# Fitting a nanobody to a haloacid dehalogenase-like hydrolase

Let's begin with the surface our nanobody covers. On this haloacid dehalogenase-like hydrolase from Bacteroidales, a largely hydrophobic helix face lies beside the exposed edge of a β-strand. Every structure and outcome we discuss is a prediction from a modeled complex; nothing is measured.

Here is the target: MHGGATLALAETVAGLGSMILCNPDEFVVGMQVSGNHISSAHEGDTVRAVGTIIHKGRSSHIWNVDVFTSTDKLVSSVRVVNSILKKR

And the starting nanobody: QVQLQQSGGGLVQAGGSLRLSCAASGRTGKTVYQGWFRQAPGKEREFVGGIDLRRNKATYADSVRGRFTISRDDAKATVYLQMNSLKPEDTAVYYCATLPRRDEDDRLKVELIWGQGTQVTVSS

The two are predicted to dock like this:
Amino acid sequence: MHGGATLALAETVAGLGSMILCNPDEFVVGMQVSGNHISSAHEGDTVRAVGTIIHKGRSSHIWNVDVFTSTDKLVSSVRVVNSILKKR
Amino acid sequence: QVQLQQSGGGLVQAGGSLRLSCAASGRTGKTVYQGWFRQAPGKEREFVGGIDLRRNKATYADSVRGRFTISRDDAKATVYLQMNSLKPEDTAVYYCATLPRRDEDDRLKVELIWGQGTQVTVSS
């Protein structure tokens, strides 16, 4: 698995995590993604993605998303910053 | 312990249609999202679409917008992916996914839970 693909997966997990935390009249916008690619996963491996909230603010969330192989080897560790906006 | 059971795949000619099903069972709890991903041979798993169950709002990847539609049957805890105007490029294993909330200590944790996968093959 390439580093870009793990960043995209991490953004998805963090975005969905923020959506879970938001009120119905709020929505999530990604602001920043930064990650470290630690090791490789085999093509076809079903990776595990675990998101942990680091900071839950009124208008922003910071997530850490770790991506592991199916055998729990760390592939990537990704920091994601989301903005939380109000709908009208 | 949420489990996702998929059905509905198969072989279809280009231009055809299929409907995939994703039924949640076990500790379905307060699941507020179900999504669909796909993985073609030699490619990474990519987002296809998903539905925010609280807001009843679906979003789609650009490559399928206008051709795929997500719907739901809450009584059966099932989400559907209706795939129309299928192209050979849509050939992949399709996975449904959910993101159950799990609180540990003083932190929210989430982990993507995958269904078993359903093969969709679109012949030209």

Numbering runs sequentially along each chain, with no antibody scheme. The binder's CDR1 and CDR2 loops meet the target's helix around Leu16, Met19 and Ile20, while CDR3 follows the strand from Arg48 to Ile53. Each trial mutates the binder and is compared with the working design, our best so far.

## 1. Asp52→Met and Arg55→Met

We start in CDR2, where Asp52→Met with Arg55→Met leaves predicted binding about the same. Met52 touches target Met19, as the aspartate did. Met55 gives up arginine's hydrogen bonds to the target backbone at Cys22, Asn23, Pro24 and Glu26, but also removes a positive charge near target Lys87, so the effects may cancel. We keep the starting design.

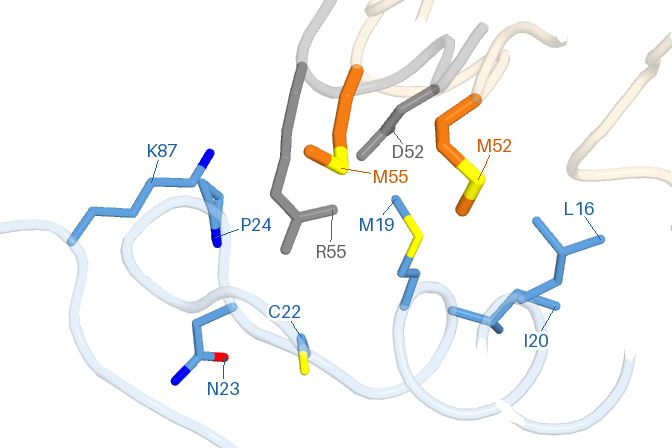
Arg55→Met and Asp52→Met near target Met19, Pro24 and Lys87, with old side chains gray, new ones orange and target residues blue. Throughout, dashed lines are the polar contacts of just the one model drawn; some don't hold up in repeat predictions, and the text doesn't count them.

## 2. Arg55→Leu and Leu112→Ser

Arg55→Leu in CDR2 and Leu112→Ser in CDR3 give a far poorer predicted binder, with no reliable placement on the target. Leu112 had rested against target Val13, a hydrophobic contact that small, polar serine would struggle to replace. Since Arg55 could be exchanged in trial 1, I suspect the serine, though this pair cannot prove it.

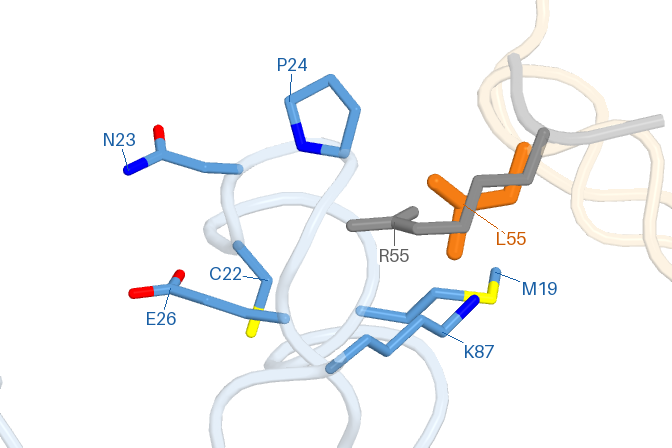
Arg55→Leu, overlaid on the earlier design's pose, near target Cys22, Pro24 and Glu26.

## 3. Lys109→Gln

The calculation is indifferent to Lys109→Gln in CDR3. Lysine lies across target Val50 and Thr52; glutamine leaves the valine and adds a hydrogen bond to the threonine. It looks like an even trade, and lysine stays.

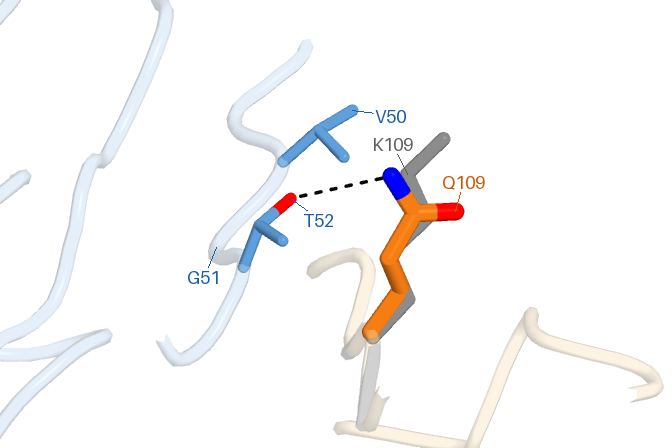
Lys109→Gln beside target Val50, Gly51 and Thr52.

## 4. Glu111→Leu

Further along CDR3, Glu111→Leu is strongly disfavored, and the modeled complex becomes uncertain. Glutamate forms a salt bridge with target Arg48 and touches Val50. Leucine could offer the nonpolar contact but no charge, which suggests that the salt bridge matters.

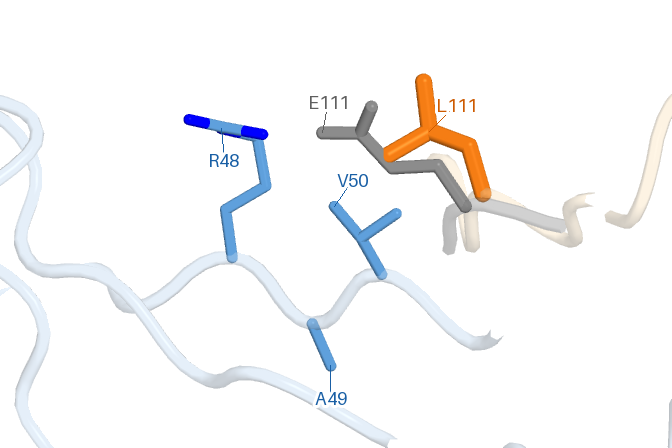
Glu111→Leu beside target Arg48, Ala49 and Val50.

## 5. Tyr33→Phe

Tyr33→Phe in CDR1 makes a better predicted binder. Both rings touch target Leu16 and Met19, and shedding the hydroxyl plausibly suits these greasy neighbors. Elsewhere, binder Phe37 reaches target Leu9, and binder Gly42 and Trp114 gain hydrogen bonds to target Glu43 and Val47, respectively. Phe33 joins the working design.

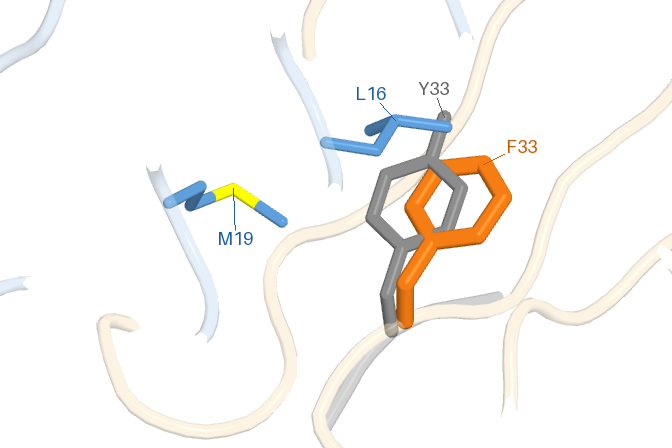
Tyr33→Phe against target Leu16 and Met19.

## 6. Arg101→Lys and Leu112→Phe

Together, the CDR3 mutations Arg101→Lys and Leu112→Phe are disfavored. Lysine keeps arginine's contact with target Ile20. Phe112 reaches target Val13 and Leu16, but the backbone hydrogen bond from position 112 to target Ala49 disappears, and binder Leu108 leaves target Leu21. Perhaps the larger ring pries the loop away from the strand.

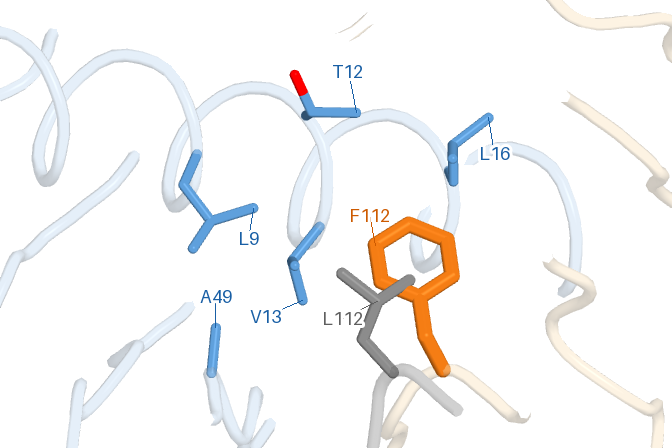
Leu112→Phe among target Val13, Leu16 and Ala49.

## 7. Phe33→Met and Glu111→Arg

Predicted binding falls sharply with Phe33→Met in CDR1 and Glu111→Arg in CDR3, and the model cannot place the binder convincingly. Methionine removes the ring from target Leu16 and Met19, while arginine puts a positive charge opposite target Arg48. Given trial 4, losing the glutamate could be enough, so methionine's share is unknown.

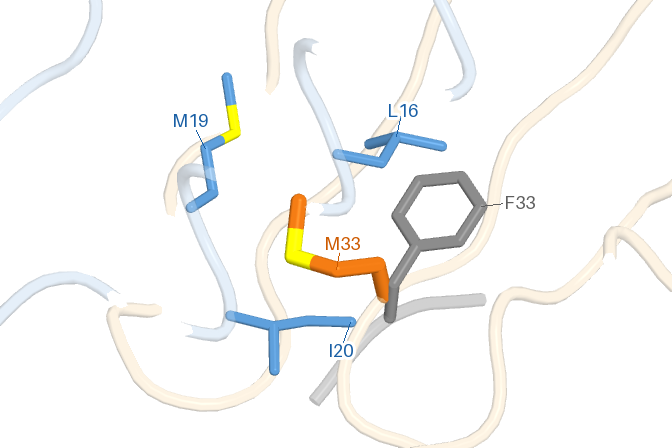
Phe33→Met near target Leu16, Met19 and Ile20.

## 8. Arg54→His and Val110→Arg

Arg54→His in CDR2 with Val110→Arg in CDR3 is also heavily disfavored, yielding no trustworthy complex. Arg54 had hydrogen-bonded to the target backbone at Met19 and Cys22, which shorter histidine may not reach. Val110 had paired with the backbone of target Gly51 and nestled against Trp63, probably an awkward spot for a long, charged side chain. Either could be responsible.

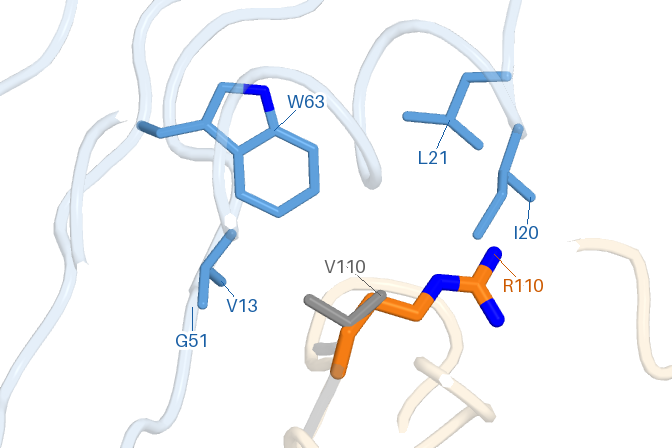
Val110→Arg near target Val13, Gly51 and Trp63.

## 9. Asp52→Phe and Arg101→Leu

The calculation favors Asp52→Phe in CDR2 combined with Arg101→Leu in CDR3. Where aspartate touched only target Met19, phenylalanine spans Leu16, Met19 and Ile20. Position 101 shifts from target Ile20 to Leu21. Replacing two charges with hydrophobic groups on an oily helix seems to outweigh a few lost contacts, including binder Phe33's with Met19. We carry both mutations forward.

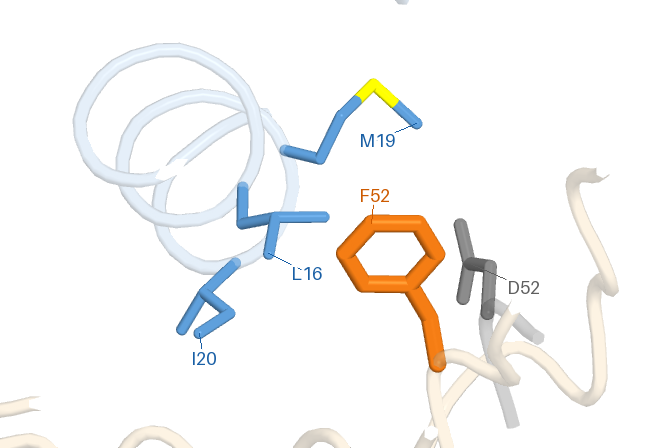
Asp52→Phe over target Leu16, Met19 and Ile20.

## 10. Leu99→Phe and Leu108→Arg

Within CDR3, Leu99→Phe and Leu108→Arg produce a much poorer predicted binder. Phe99 meets target Leu16 and Ile20, as leucine did. Arg108 keeps the backbone hydrogen bond to target Ile53 but loses Leu21, as does binder Leu101. A charge may disrupt this hydrophobic cluster, although crowding by Phe99 remains possible.

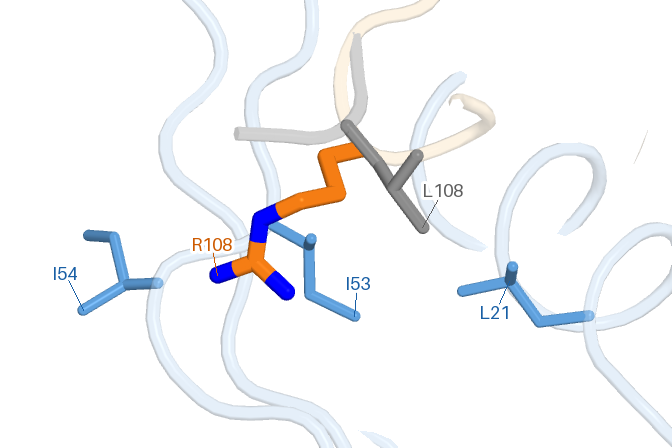
Leu108→Arg near target Leu21, Ile53 and Ile54.

## 11. Arg55→Thr

Back in CDR2, Arg55→Thr makes little predicted difference. Arginine's hydrogen bonds to the target backbone at Met19 and Cys22 vanish, and threonine only grazes Pro24. Those bonds apparently add little net benefit. The working design retains arginine.

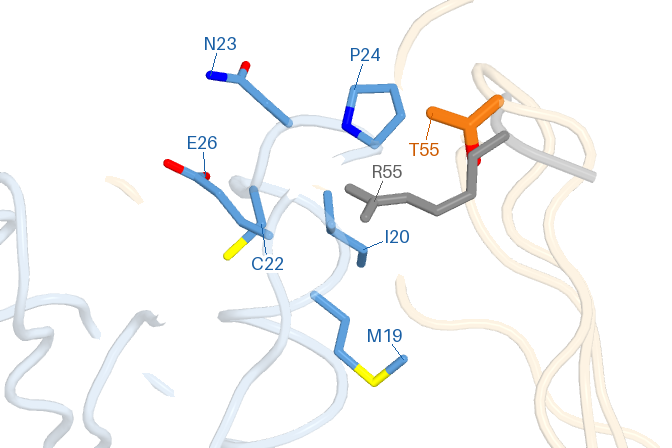
Arg55→Thr near target Met19, Cys22 and Pro24.

## 12. Val32→Leu and Leu108→Thr

Val32→Leu in CDR1 with Leu108→Thr in CDR3 is a poorer predicted binder. Position 32 still touches target Ile20. Threonine holds on to target Ile53, but binder positions 108 and 101 again both lose Leu21. That repetition points toward Leu108, without clearing the larger residue at 32.

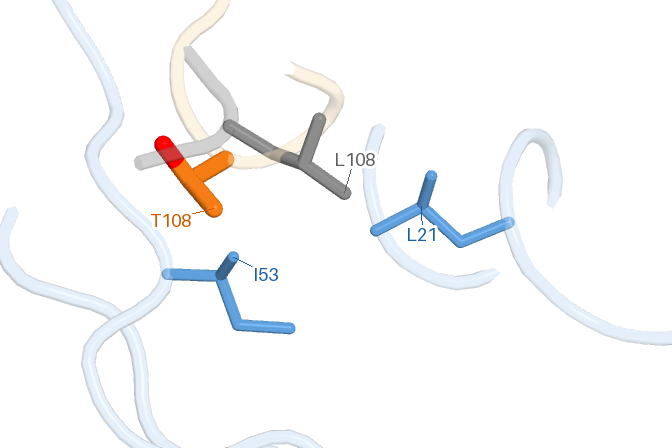
Leu108→Thr beside target Leu21 and Ile53.

## 13. Phe52→Thr

On its own, Phe52→Thr in CDR2 is disfavored. The ring covered target Leu16, Met19 and Ile20, whereas threonine just brushes Met19, and binder Arg55 rearranges its hydrogen bonds. Here is direct support for Phe52, most likely because it buries that hydrophobic patch.

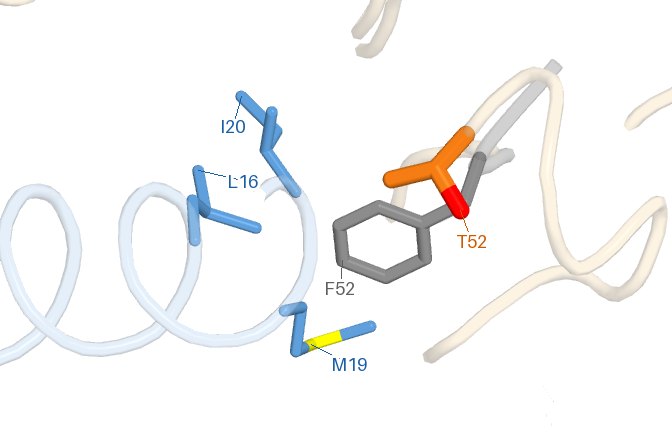
Phe52→Thr over target Leu16, Met19 and Ile20.

## 14. Phe52→Asp and Leu108→Asp

With Phe52→Asp in CDR2 and Leu108→Asp in CDR3, we get a far poorer predicted binder. Asp52 keeps only a faint contact with target Met19, and Asp108 retains Ile53 but loses Leu21. Binder Leu112 also loses its backbone bond to target Ala49. Both carboxylates face nonpolar surface, which probably repays little of the cost of shedding water.

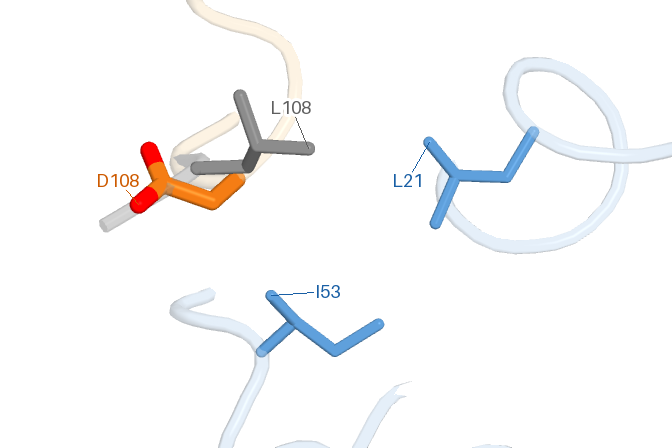
Leu108→Asp beside target Leu21 and Ile53.

## 15. Phe52→Trp and Leu112→Ala

The calculation strongly disfavors Phe52→Trp in CDR2 with Leu112→Ala in CDR3, and finds no dependable binding arrangement. Tryptophan may be too bulky for the target patch at Leu16, Met19 and Ile20, or alanine too short to replace leucine against Val13. The latter would echo trial 2.

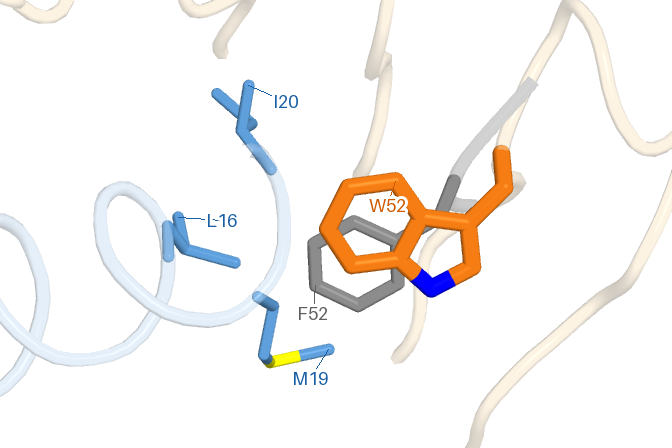
Phe52→Trp near target Leu16, Met19 and Ile20.

## 16. Val32→Ala and Asp103→Arg

A better predicted binder comes from Val32→Ala in CDR1 and Asp103→Arg in CDR3. Alanine touches target Ile20 just as valine did, and neither residue at 103 makes a lasting target contact. The contacts do not explain the gain or tell us which mutation supplies it. Both enter the working design.

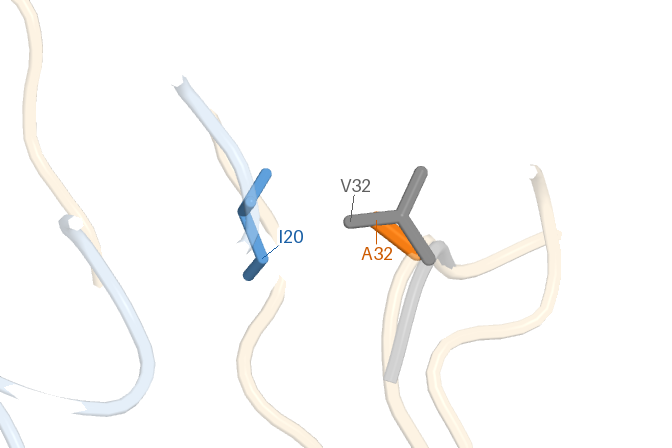
Val32→Ala beside target Ile20.

## 17. Lys30→Ser and Arg107→Thr

Lys30→Ser in CDR1 and Arg107→Thr in CDR3 are neither favored nor disfavored. Position 30 has no stable target partner either way. Thr107 keeps the contact with target Thr52 but drops arginine's hydrogen bonds to the backbone of Ile53 and Ile54, which seem dispensable. We adopt neither.

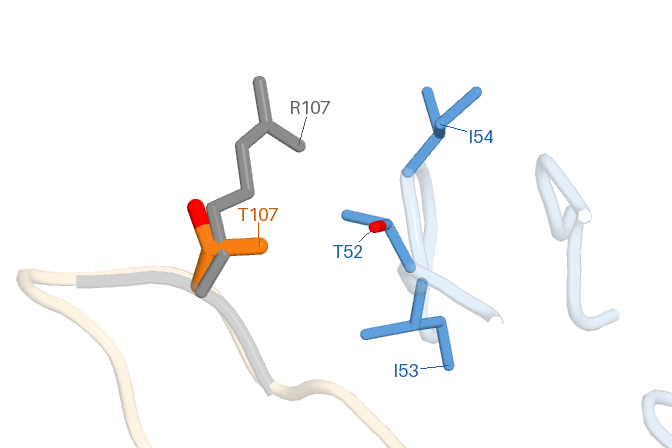
Arg107→Thr near target Thr52, Ile53 and Ile54.

## What this target wants

Our best design comes from trial 16 and carries Val32→Ala, Tyr33→Phe, Asp52→Phe, Arg101→Leu and Asp103→Arg. It is a far better predicted binder than the start, with a confidently modeled interface.

Its sequence: QVQLQQSGGGLVQAGGSLRLSCAASGRTGKTAFQGWFRQAPGKEREFVGGIFLRRNKATYADSVRGRFTISRDDAKATVYLQMNSLKPEDTAVYYCATLPLRREDDRLKVELIWGQGTQVTVSS

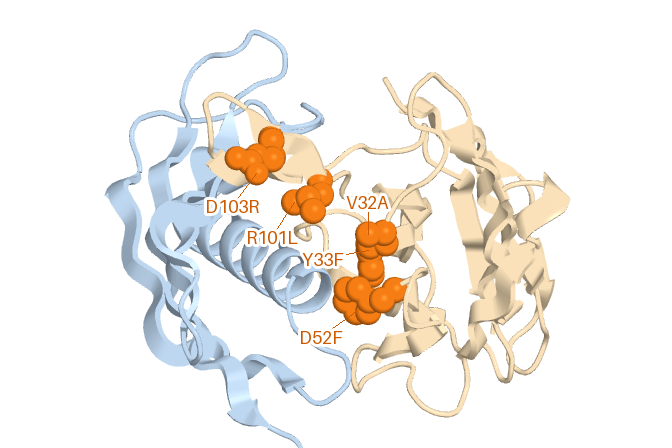
The final complex, with the target pale blue, the binder pale orange and side chains that differ from the start as orange spheres.

So what do the predictions favor? Over the helix, they favor hydrophobic cover: binder Phe33, Phe52 and Leu99 against target Leu16 and Ile20, with Ala32 alongside and Leu101 reaching target Leu21. Along the strand, they favor backbone pairing from binder Leu108, Val110 and Leu112 to target Ile53, Gly51 and Ala49, plus an acidic side chain at 111 facing target Arg48. Binder positions 30, 55, 107 and 109 tolerate the substitutions tried, apart from the unresolved Leu55.

The clearest things to avoid are losing Glu111 and shrinking Phe52 to a polar residue. Paired mutations also warn, less decisively, against polar or charged residues at 108, a charge at 110, and either shrinking or enlarging Leu112.